Q: The target is a bacterial SnoaL-like domain-containing protein: MSDSISTFFDAWQIEDANDRLDQITRAVTVGILYDDPRTPNTVTGIDALSHYVGMFSANAPGWSAKVVSKDTIGNVTRANIAFSGLDPDGVEKTQIGQYFVEKEGDLISRMVGFVGTGEQ

The starting nanobody, numbered sequentially like the target, is: EVQLVESGGRLVRTGGSLRLSCAASGSTASKYMIGWFRQAPGKEREVVALITSSGSLTWHADFVKGRFTISRDNAKNTVYLQMNSLKPEDTAVYYCAAIWPFEEYDYWGQGTQVTVSS

This is the structural model for those sequences.
Amino acid sequence: MSDSISTFFDAWQIEDANDRLDQITRAVTVGILYDDPRTPNTVTGIDALSHYVGMFSANAPGWSAKVVSKDTIGNVTRANIAFSGLDPDGVEKTQIGQYFVEKEGDLISRMVGFVGTGEQ
Amino acid sequence: EVQLVESGGRLVRTGGSLRLSCAASGSTASKYMIGWFRQAPGKEREVVALITSSGSLTWHADFVKGRFTISRDNAKNTVYLQMNSLKPEDTAVYYCAAIWPFEEYDYWGQGTQVTVSS
């Protein structure tokens, strides 16, 4: 059994659009709000989010996402996510994303992602 | 390494159309997602549209809804932005970028100026 954050990020490696949608549906609220540096507008709702995730997973086949740490204060969770796979040159890479997550009950209701951890 | 060269920016009248091209080169260029971005003076650079390396999936910003279309011709290693129903607020430098999901750095072209006059 995984929490909703792990359940969501496990969807990033799912290539089948229906399976990815099912996975995301188990992790987020119907009205999920999602932002990251590449979203032109807030991604709203499960179908839009699944499409967005699918664009990136289709472009990086074999990549996976794993929650490596998280800390919760109040209703906000800071999660560090390791995205791992082979880069275009065939070299193994791990990239860190930092996500700030709010939940309604057990389901993610809002998520904002950043590249890296804010230092570098 | 990936190199990108934009072309096609020019002055057009409101309501006009324009097609921008992004020529990509480099041994791995075909593996990247390509995005069109724009930056008007005094504003942050913003995503206009994204296309996967295969061209099978696209994403367009709401502010270009129904007016702009991203496409790619992998035989020519070129990505296009078809811009219709242009408005003065579309005036900006347009950049293409090669984006690898999850990377902290992307490859960028030098930009092409689009100016829409009343």
């Amino acid at each position: 059994m995984s929490d909703s954050i792990s359940t969501f990020f496990d969807a990033w490696q799912i290539e089948d659009a229906n399976d990815r949608l099912d996975q995301i549906t188990r992790a987020v609220t119907v009205g999920i709000l999602y932002d990251d540096p590449r979203t032109p507008n807030t991604v709203t709702g499960i179908d839009a989010l699944s499409h967005y995730v699918g664009m990136f997973s289709a472009n990086a086949p074999g990549w996976s996402a794993k929650v490596v740490s998280k800390d919760t204060i109040g209703n906000v969770t800071r999660a560090n996510i390791a995205f791992s796979g082979l880069d275009p040159d065939g070299v193994e890479k791990t990239q860190i994303g930092q996500y700030f997550v709010e939940k309604e009950g057990d389901l993610i209701s809002r998520m904002v992602g950043f590249v890296g951890t804010g230092e570098q | 390494e990936v190199q990108l060269v934009e072309s096609g920016g020019r002055l057009v009248r409101t309501g006009g159309s324009l097609r921008l091209s992004c020529a990509a080169s480099g041994s791995t260029a075909s593996k990247y997602m390509i995005g069109w971005f724009r930056q008007a003076p005094g504003k942050e650079r913003e995503v206009v549209a994204l296309i996967t390396s295969s061209g099978s999936l696209t994403w367009h910003a709401d502010f270009v809804k129904g007016r702009f279309t991203i496409s790619r011709d992998n035989a020519k290693n070129t990505v296009y932005l078809q811009m219709n129903s242009l408005k003065p607020e579309d005036t900006a430098v347009y950049y293409c970028a090669a984006i690898w999901p999850f990377e902290e750095y992307d490859y960028w072209g030098q930009g092409t100026q689009v100016t829409v006059s009343s």

A: Every structure and binding outcome here is computed from a modelled interface, not measured.

Q: In the first trial, will serine 53 to aspartate and aspartate 106 to asparagine let the binder engage more strongly?

A: No, about as strongly, by prediction. Binder Asp53 adds packing on target Asn59, while Asn106 trades a salt bridge with target Arg38 for a hydrogen bond. The starting design remains the template, the best so far.

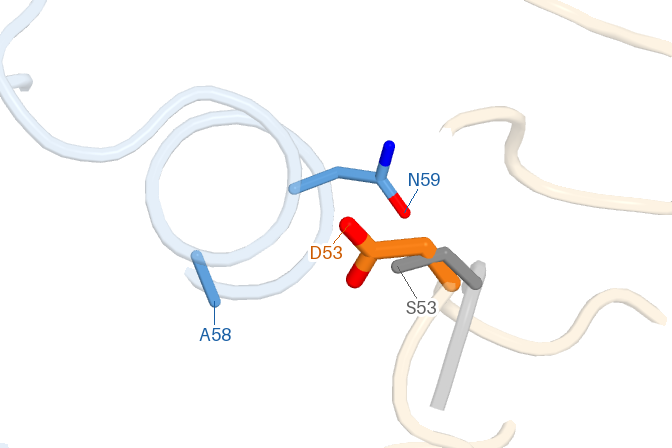
Serine 53 to aspartate near target Ala58 and Asn59, with the old side chain gray, the new orange and the target blue. Dashes in these pictures mark polar contacts in a single prediction; only those that persist from model to model count as bonds in the text.

Q: Do tyrosine 32 to aspartate, threonine 58 to serine and tryptophan 100 to phenylalanine leave binding unchanged?

A: No, predicted binding goes down. Binder Phe100 keeps tryptophan's partners, but Asp32 scarcely reaches target Pro88, and Ser58 loses a backbone hydrogen bond to target His51.

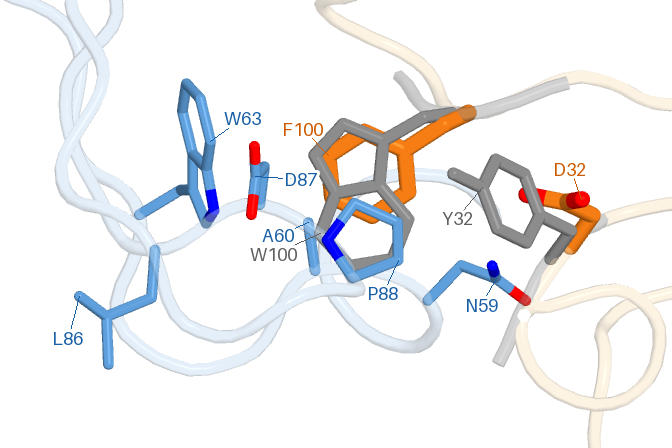
Tryptophan 100 to phenylalanine and tyrosine 32 to aspartate near target Trp63 and Pro88.

Q: Tell me what tyrosine 32 to tryptophan and leucine 50 to tryptophan do to affinity.

A: They lower predicted affinity sharply, leaving no reliable placement. Binder Tyr32 rests on target Pro88 and Leu50 grazes target Met55; one or both tryptophans may be too bulky.

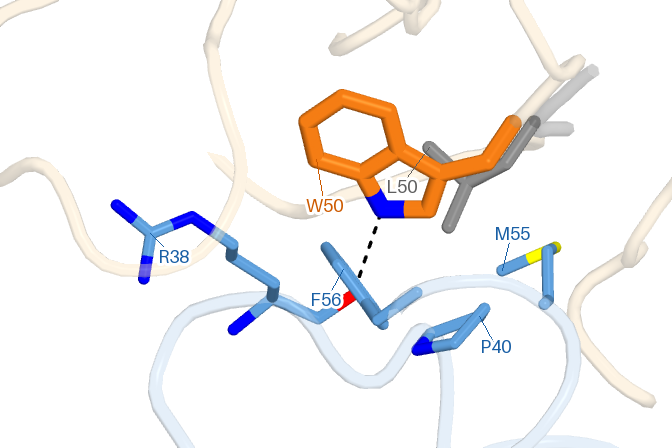
Leucine 50 to tryptophan near target Arg38 and Met55.

Q: Will tryptophan 59 to leucine and tryptophan 100 to aspartate strengthen engagement?

A: No, predicted strength is similar. Binder Leu59 loses target Val43 and His51, and Asp100 gives up packing around target Trp63. New polar links, from Asp100 to target Arg38 and binder Glu103 to target Lys93, may compensate.

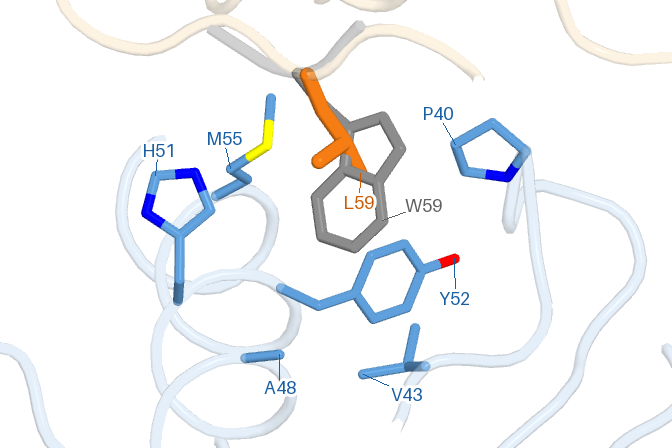
Tryptophan 59 to leucine near target Pro40 and Tyr52.

Q: Do serine 30 to asparagine and serine 53 to glycine leave binding unchanged?

A: Yes, essentially unchanged in the model. Binder position 30 makes no lasting contact either way, and Gly53 keeps the backbone hydrogen bond to target Asn59.

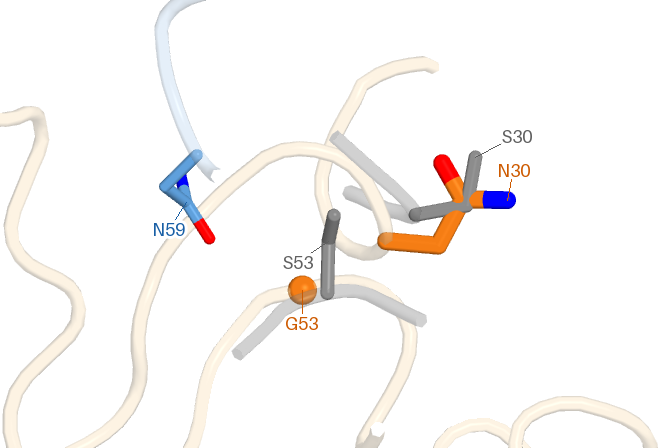
Serine 53 to glycine and serine 30 to asparagine, with target Asn59.

Q: What do lysine 31 to threonine, tryptophan 100 to phenylalanine and glutamate 103 to threonine do to affinity?

A: They leave predicted affinity about level. Binder Thr31 lets go of target Pro88, perhaps offset by Thr103 gaining contacts with target Arg38 and Trp63. Phe100 retains most of tryptophan's packing.

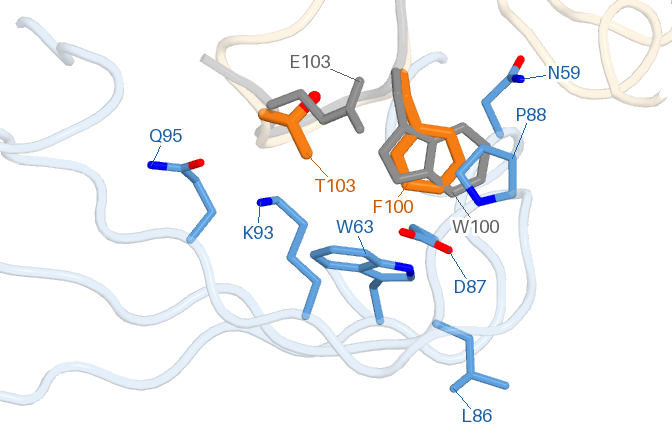
Tryptophan 100 to phenylalanine and glutamate 103 to threonine near target Trp63 and Pro88.

Q: Will threonine 28 to histidine, methionine 33 to serine and proline 101 to tryptophan tighten binding?

A: No, predicted binding is far weaker, with no dependable pose. Binder Met33 and Pro101 both sit against target Phe56 and Asn59, so shrinking one while enlarging the other may spoil that fit.

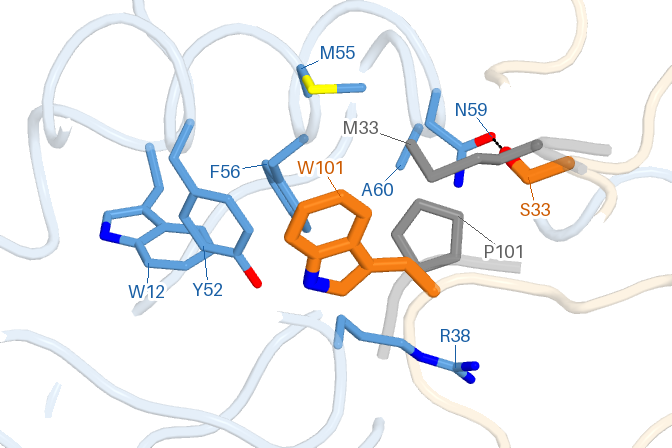
Proline 101 to tryptophan and methionine 33 to serine near target Phe56 and Asn59.

Q: Is binding unchanged by methionine 33 to isoleucine, tryptophan 100 to phenylalanine and glutamate 103 to aspartate?

A: Yes, predicted binding holds about steady. Binder Ile33 loses target Met55 but keeps Phe56 and Asn59, while binder Phe100 and Asp103 add backbone hydrogen bonds to target Arg38.

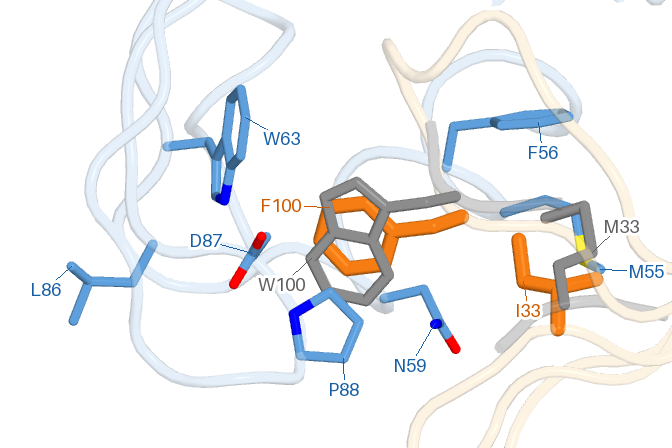
Tryptophan 100 to phenylalanine and methionine 33 to isoleucine near target Phe56 and Trp63.

Q: Tell me how threonine 28 to valine, serine 53 to isoleucine and phenylalanine 102 to leucine affect affinity.

A: They lower it in the model. Binder Phe102 nestles among target Trp12, Trp63, Phe83 and Gln95; leucine reaches only Phe83, probably underfilling this aromatic pocket. Binder Val28 also loses target Pro88, though Ile53 adds packing on target Asn59.

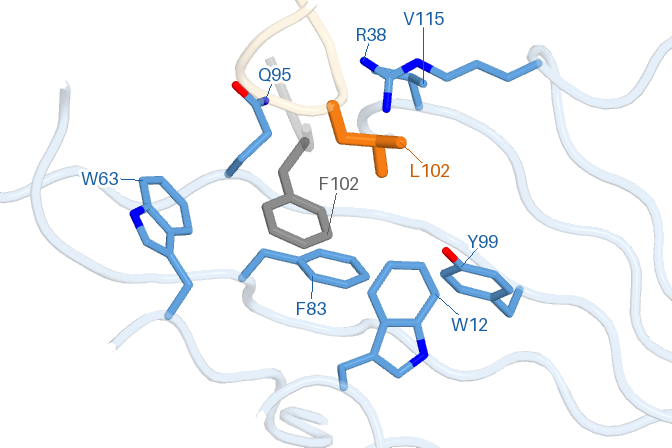
Phenylalanine 102 to leucine near target Trp12, Trp63 and Phe83.

Q: Will leucine 57 to tyrosine, isoleucine 99 to phenylalanine and tryptophan 100 to phenylalanine make the binder engage more strongly?

A: Yes, more strongly, by prediction. Binder Leu57 touches only target Met55, whereas tyrosine also covers His51, Gly54 and Ala58 and hydrogen bonds to Arg20. A broad ring with a polar tip seems suited to this helical surface. Binder Phe99 adds target Phe56, and Phe100 keeps most earlier packing. All three mutations enter the template.

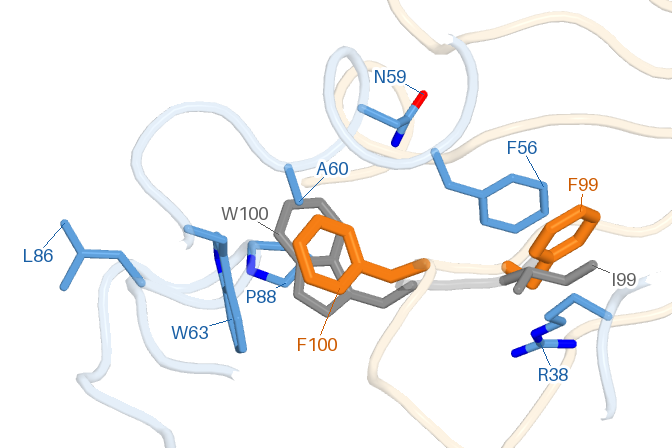
Tryptophan 100 to phenylalanine and isoleucine 99 to phenylalanine near target Arg38, Phe56 and Trp63.

Q: Do lysine 31 to leucine, tyrosine 32 to asparagine and phenylalanine 99 to aspartate leave binding unchanged?

A: No, predicted binding falls steeply, and the binder cannot be placed with confidence. The replaced side chains cover target Pro88, Arg38 and Phe56, packing that small polar residues at 32 and 99 probably cannot supply.

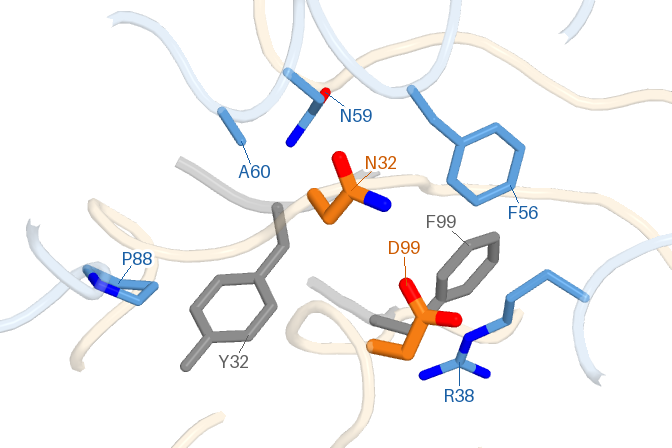
Tyrosine 32 to asparagine and phenylalanine 99 to aspartate, overlaid on the template's pose near target Arg38 and Pro88.

Q: Tell me what leucine 50 to tyrosine and proline 101 to methionine do to affinity.

A: They raise predicted affinity. Where binder Leu50 only brushes target Met55, tyrosine packs against Met55 and Arg38 and hydrogen bonds to that arginine's backbone. Binder Met101 keeps proline's contact with target Phe56 and extends to Ala60, Trp63 and Phe83, its flexible chain plausibly filling hydrophobic space, although binder Phe102 cedes some packing. Both mutations join the template.

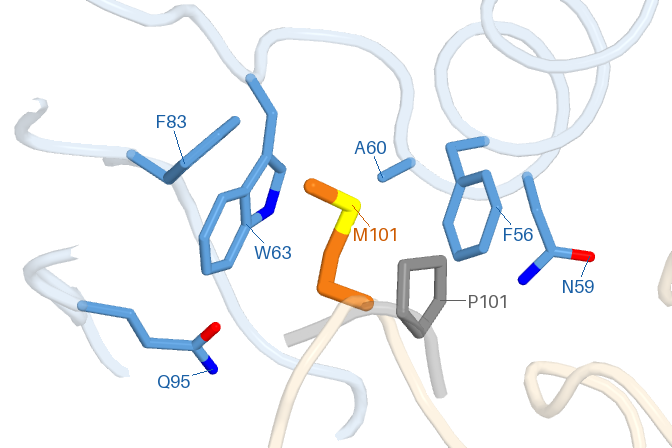
Proline 101 to methionine near target Phe56, Trp63 and Phe83.

Q: Will lysine 31 to glutamine, methionine 33 to glutamine and tyrosine 57 to threonine strengthen engagement?

A: No, modelled engagement is much weaker. Binder Thr57 loses the bond to target Arg20 and hardly reaches the helix around Met55. Binder Gln31 drops lysine's hydrogen bonds, and Gln33 swaps methionine's packing for a backbone bond to target Asn59.

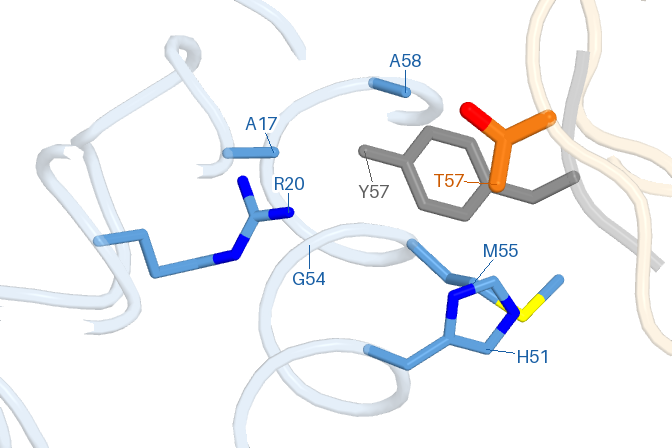
Tyrosine 57 to threonine near target Arg20 and Met55.

Q: Is binding unchanged by tyrosine 57 to isoleucine and phenylalanine 102 to isoleucine?

A: No, computed binding goes down. Binder Ile57 keeps only target Met55, and Ile102 stays in the pocket but loses target Asp36, Phe56 and Val115. Hydrophobicity alone apparently cannot replace this pair of rings.

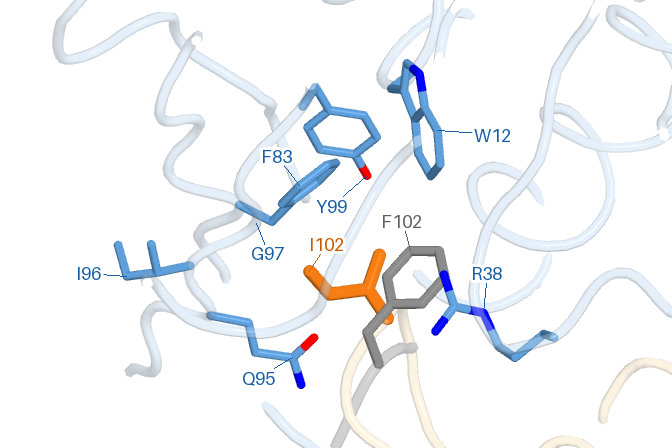
Phenylalanine 102 to isoleucine near target Trp12 and Phe83.

Q: What do phenylalanine 100 to aspartate and glutamate 104 to alanine do to affinity?

A: They lower predicted affinity greatly. Binder Asp100 forfeits packing on target Ala60, Trp63, Asp87 and Pro88, while binder position 104 makes little contact either way. An earlier trial tolerates Asp100, so any cost seems to depend on the surrounding residues.

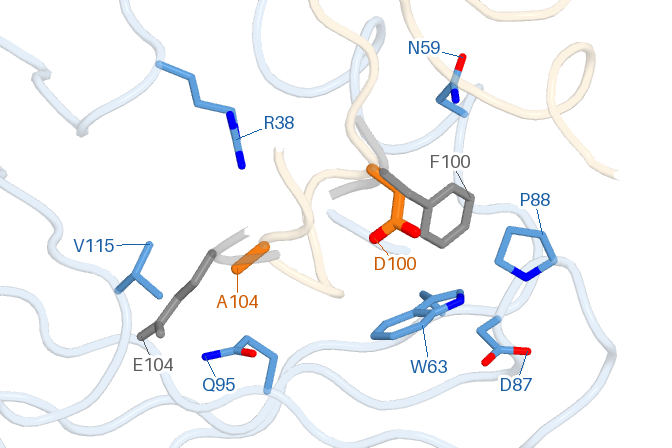
Phenylalanine 100 to aspartate and glutamate 104 to alanine near target Trp63, Pro88 and Val115.

Q: Will tyrosine 32 to phenylalanine, phenylalanine 99 to valine and phenylalanine 100 to isoleucine tighten binding?

A: No, it is predicted to weaken greatly. Binder Phe32 and Val99 keep their partners, but Ile100 loses the ring's packing around target Trp63 and Pro88. Hydrogen bonds elsewhere to target Arg20, His51 and Asn59 also disappear.

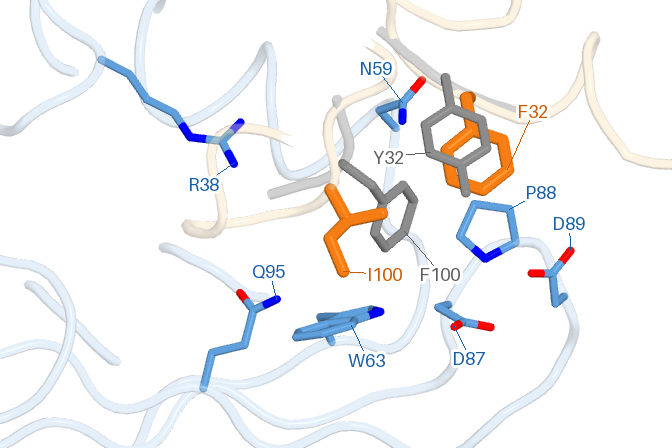
Phenylalanine 100 to isoleucine and tyrosine 32 to phenylalanine near target Trp63 and Pro88.

Q: Do methionine 33 to isoleucine, serine 53 to glycine and tyrosine 105 to aspartate leave binding unchanged?

A: No, predicted binding goes up, though the contacts do not explain why. Binder Ile33 loses target Met55, Gly53 keeps only its backbone bond to target Asn59, and position 105 stays out of steady contact. Binder Glu104 does settle against target Val115. The template takes all three mutations.

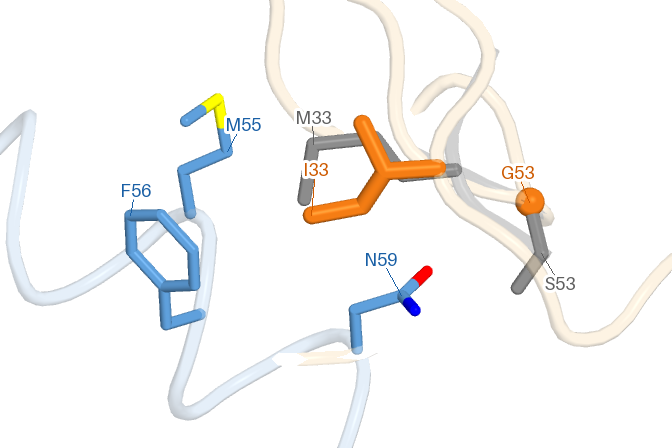
Methionine 33 to isoleucine and serine 53 to glycine near target Met55, Phe56 and Asn59.

Q: Tell me what threonine 28 to asparagine, isoleucine 33 to threonine and tyrosine 57 to lysine do to affinity.

A: They lower predicted affinity. Binder Lys57 replaces the hydrogen bond to target Arg20 with a probably repulsive positive charge, and Thr33 loses packing on target Phe56. Binder Asn28's new hydrogen bonds to target Pro88 and Asp89 apparently cannot compensate.

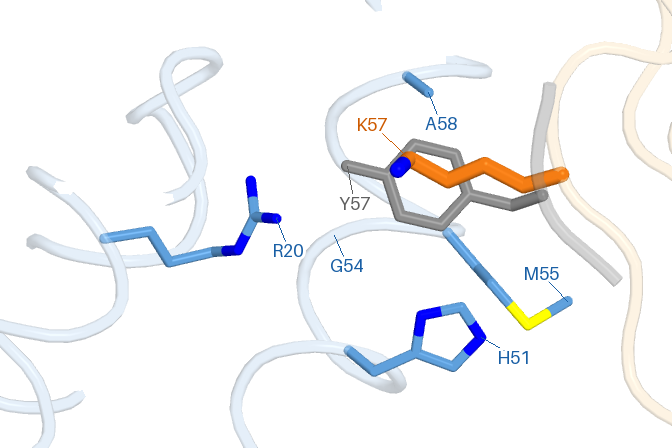
Tyrosine 57 to lysine near target Arg20 and Met55.

Q: Which design is best overall?

A: The template carrying Ile33, Tyr50, Gly53, Tyr57, Phe99, Phe100, Met101 and Asp105 has a confidently modelled interface and is predicted to bind far better than the start: EVQLVESGGRLVRTGGSLRLSCAASGSTASKYIIGWFRQAPGKEREVVAYITGSGSYTWHADFVKGRFTISRDNAKNTVYLQMNSLKPEDTAVYYCAAFFMFEEDDYWGQGTQVTVSS

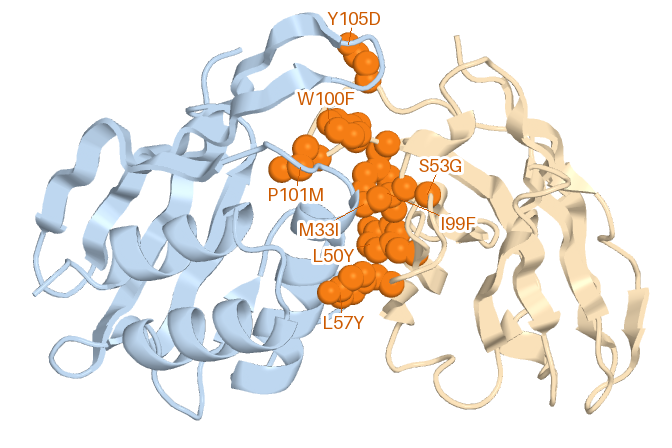
The final complex, with the target pale blue, the binder pale orange and changed side chains as orange spheres.

Q: What does this target want from a binder?

A: The predictions favor aromatic rings at binder positions 100 and 102, flanking a flexible hydrophobic residue at 101, against target Trp12, Phe56, Trp63, Phe83 and Pro88. They favor tyrosines at 50 and 57, which combine packing with hydrogen bonds to target Arg38 and Arg20 respectively. Hydrophobic residues at binder 33 and 99 add support, as do Lys31 and Tyr32 against target Pro88.

They disfavor small or positive side chains at 57, aliphatic replacements at 100 or 102, small polar residues at 32, and paired tryptophans at 32 and 50. Because every trial combines mutations, each single-position preference remains an inference.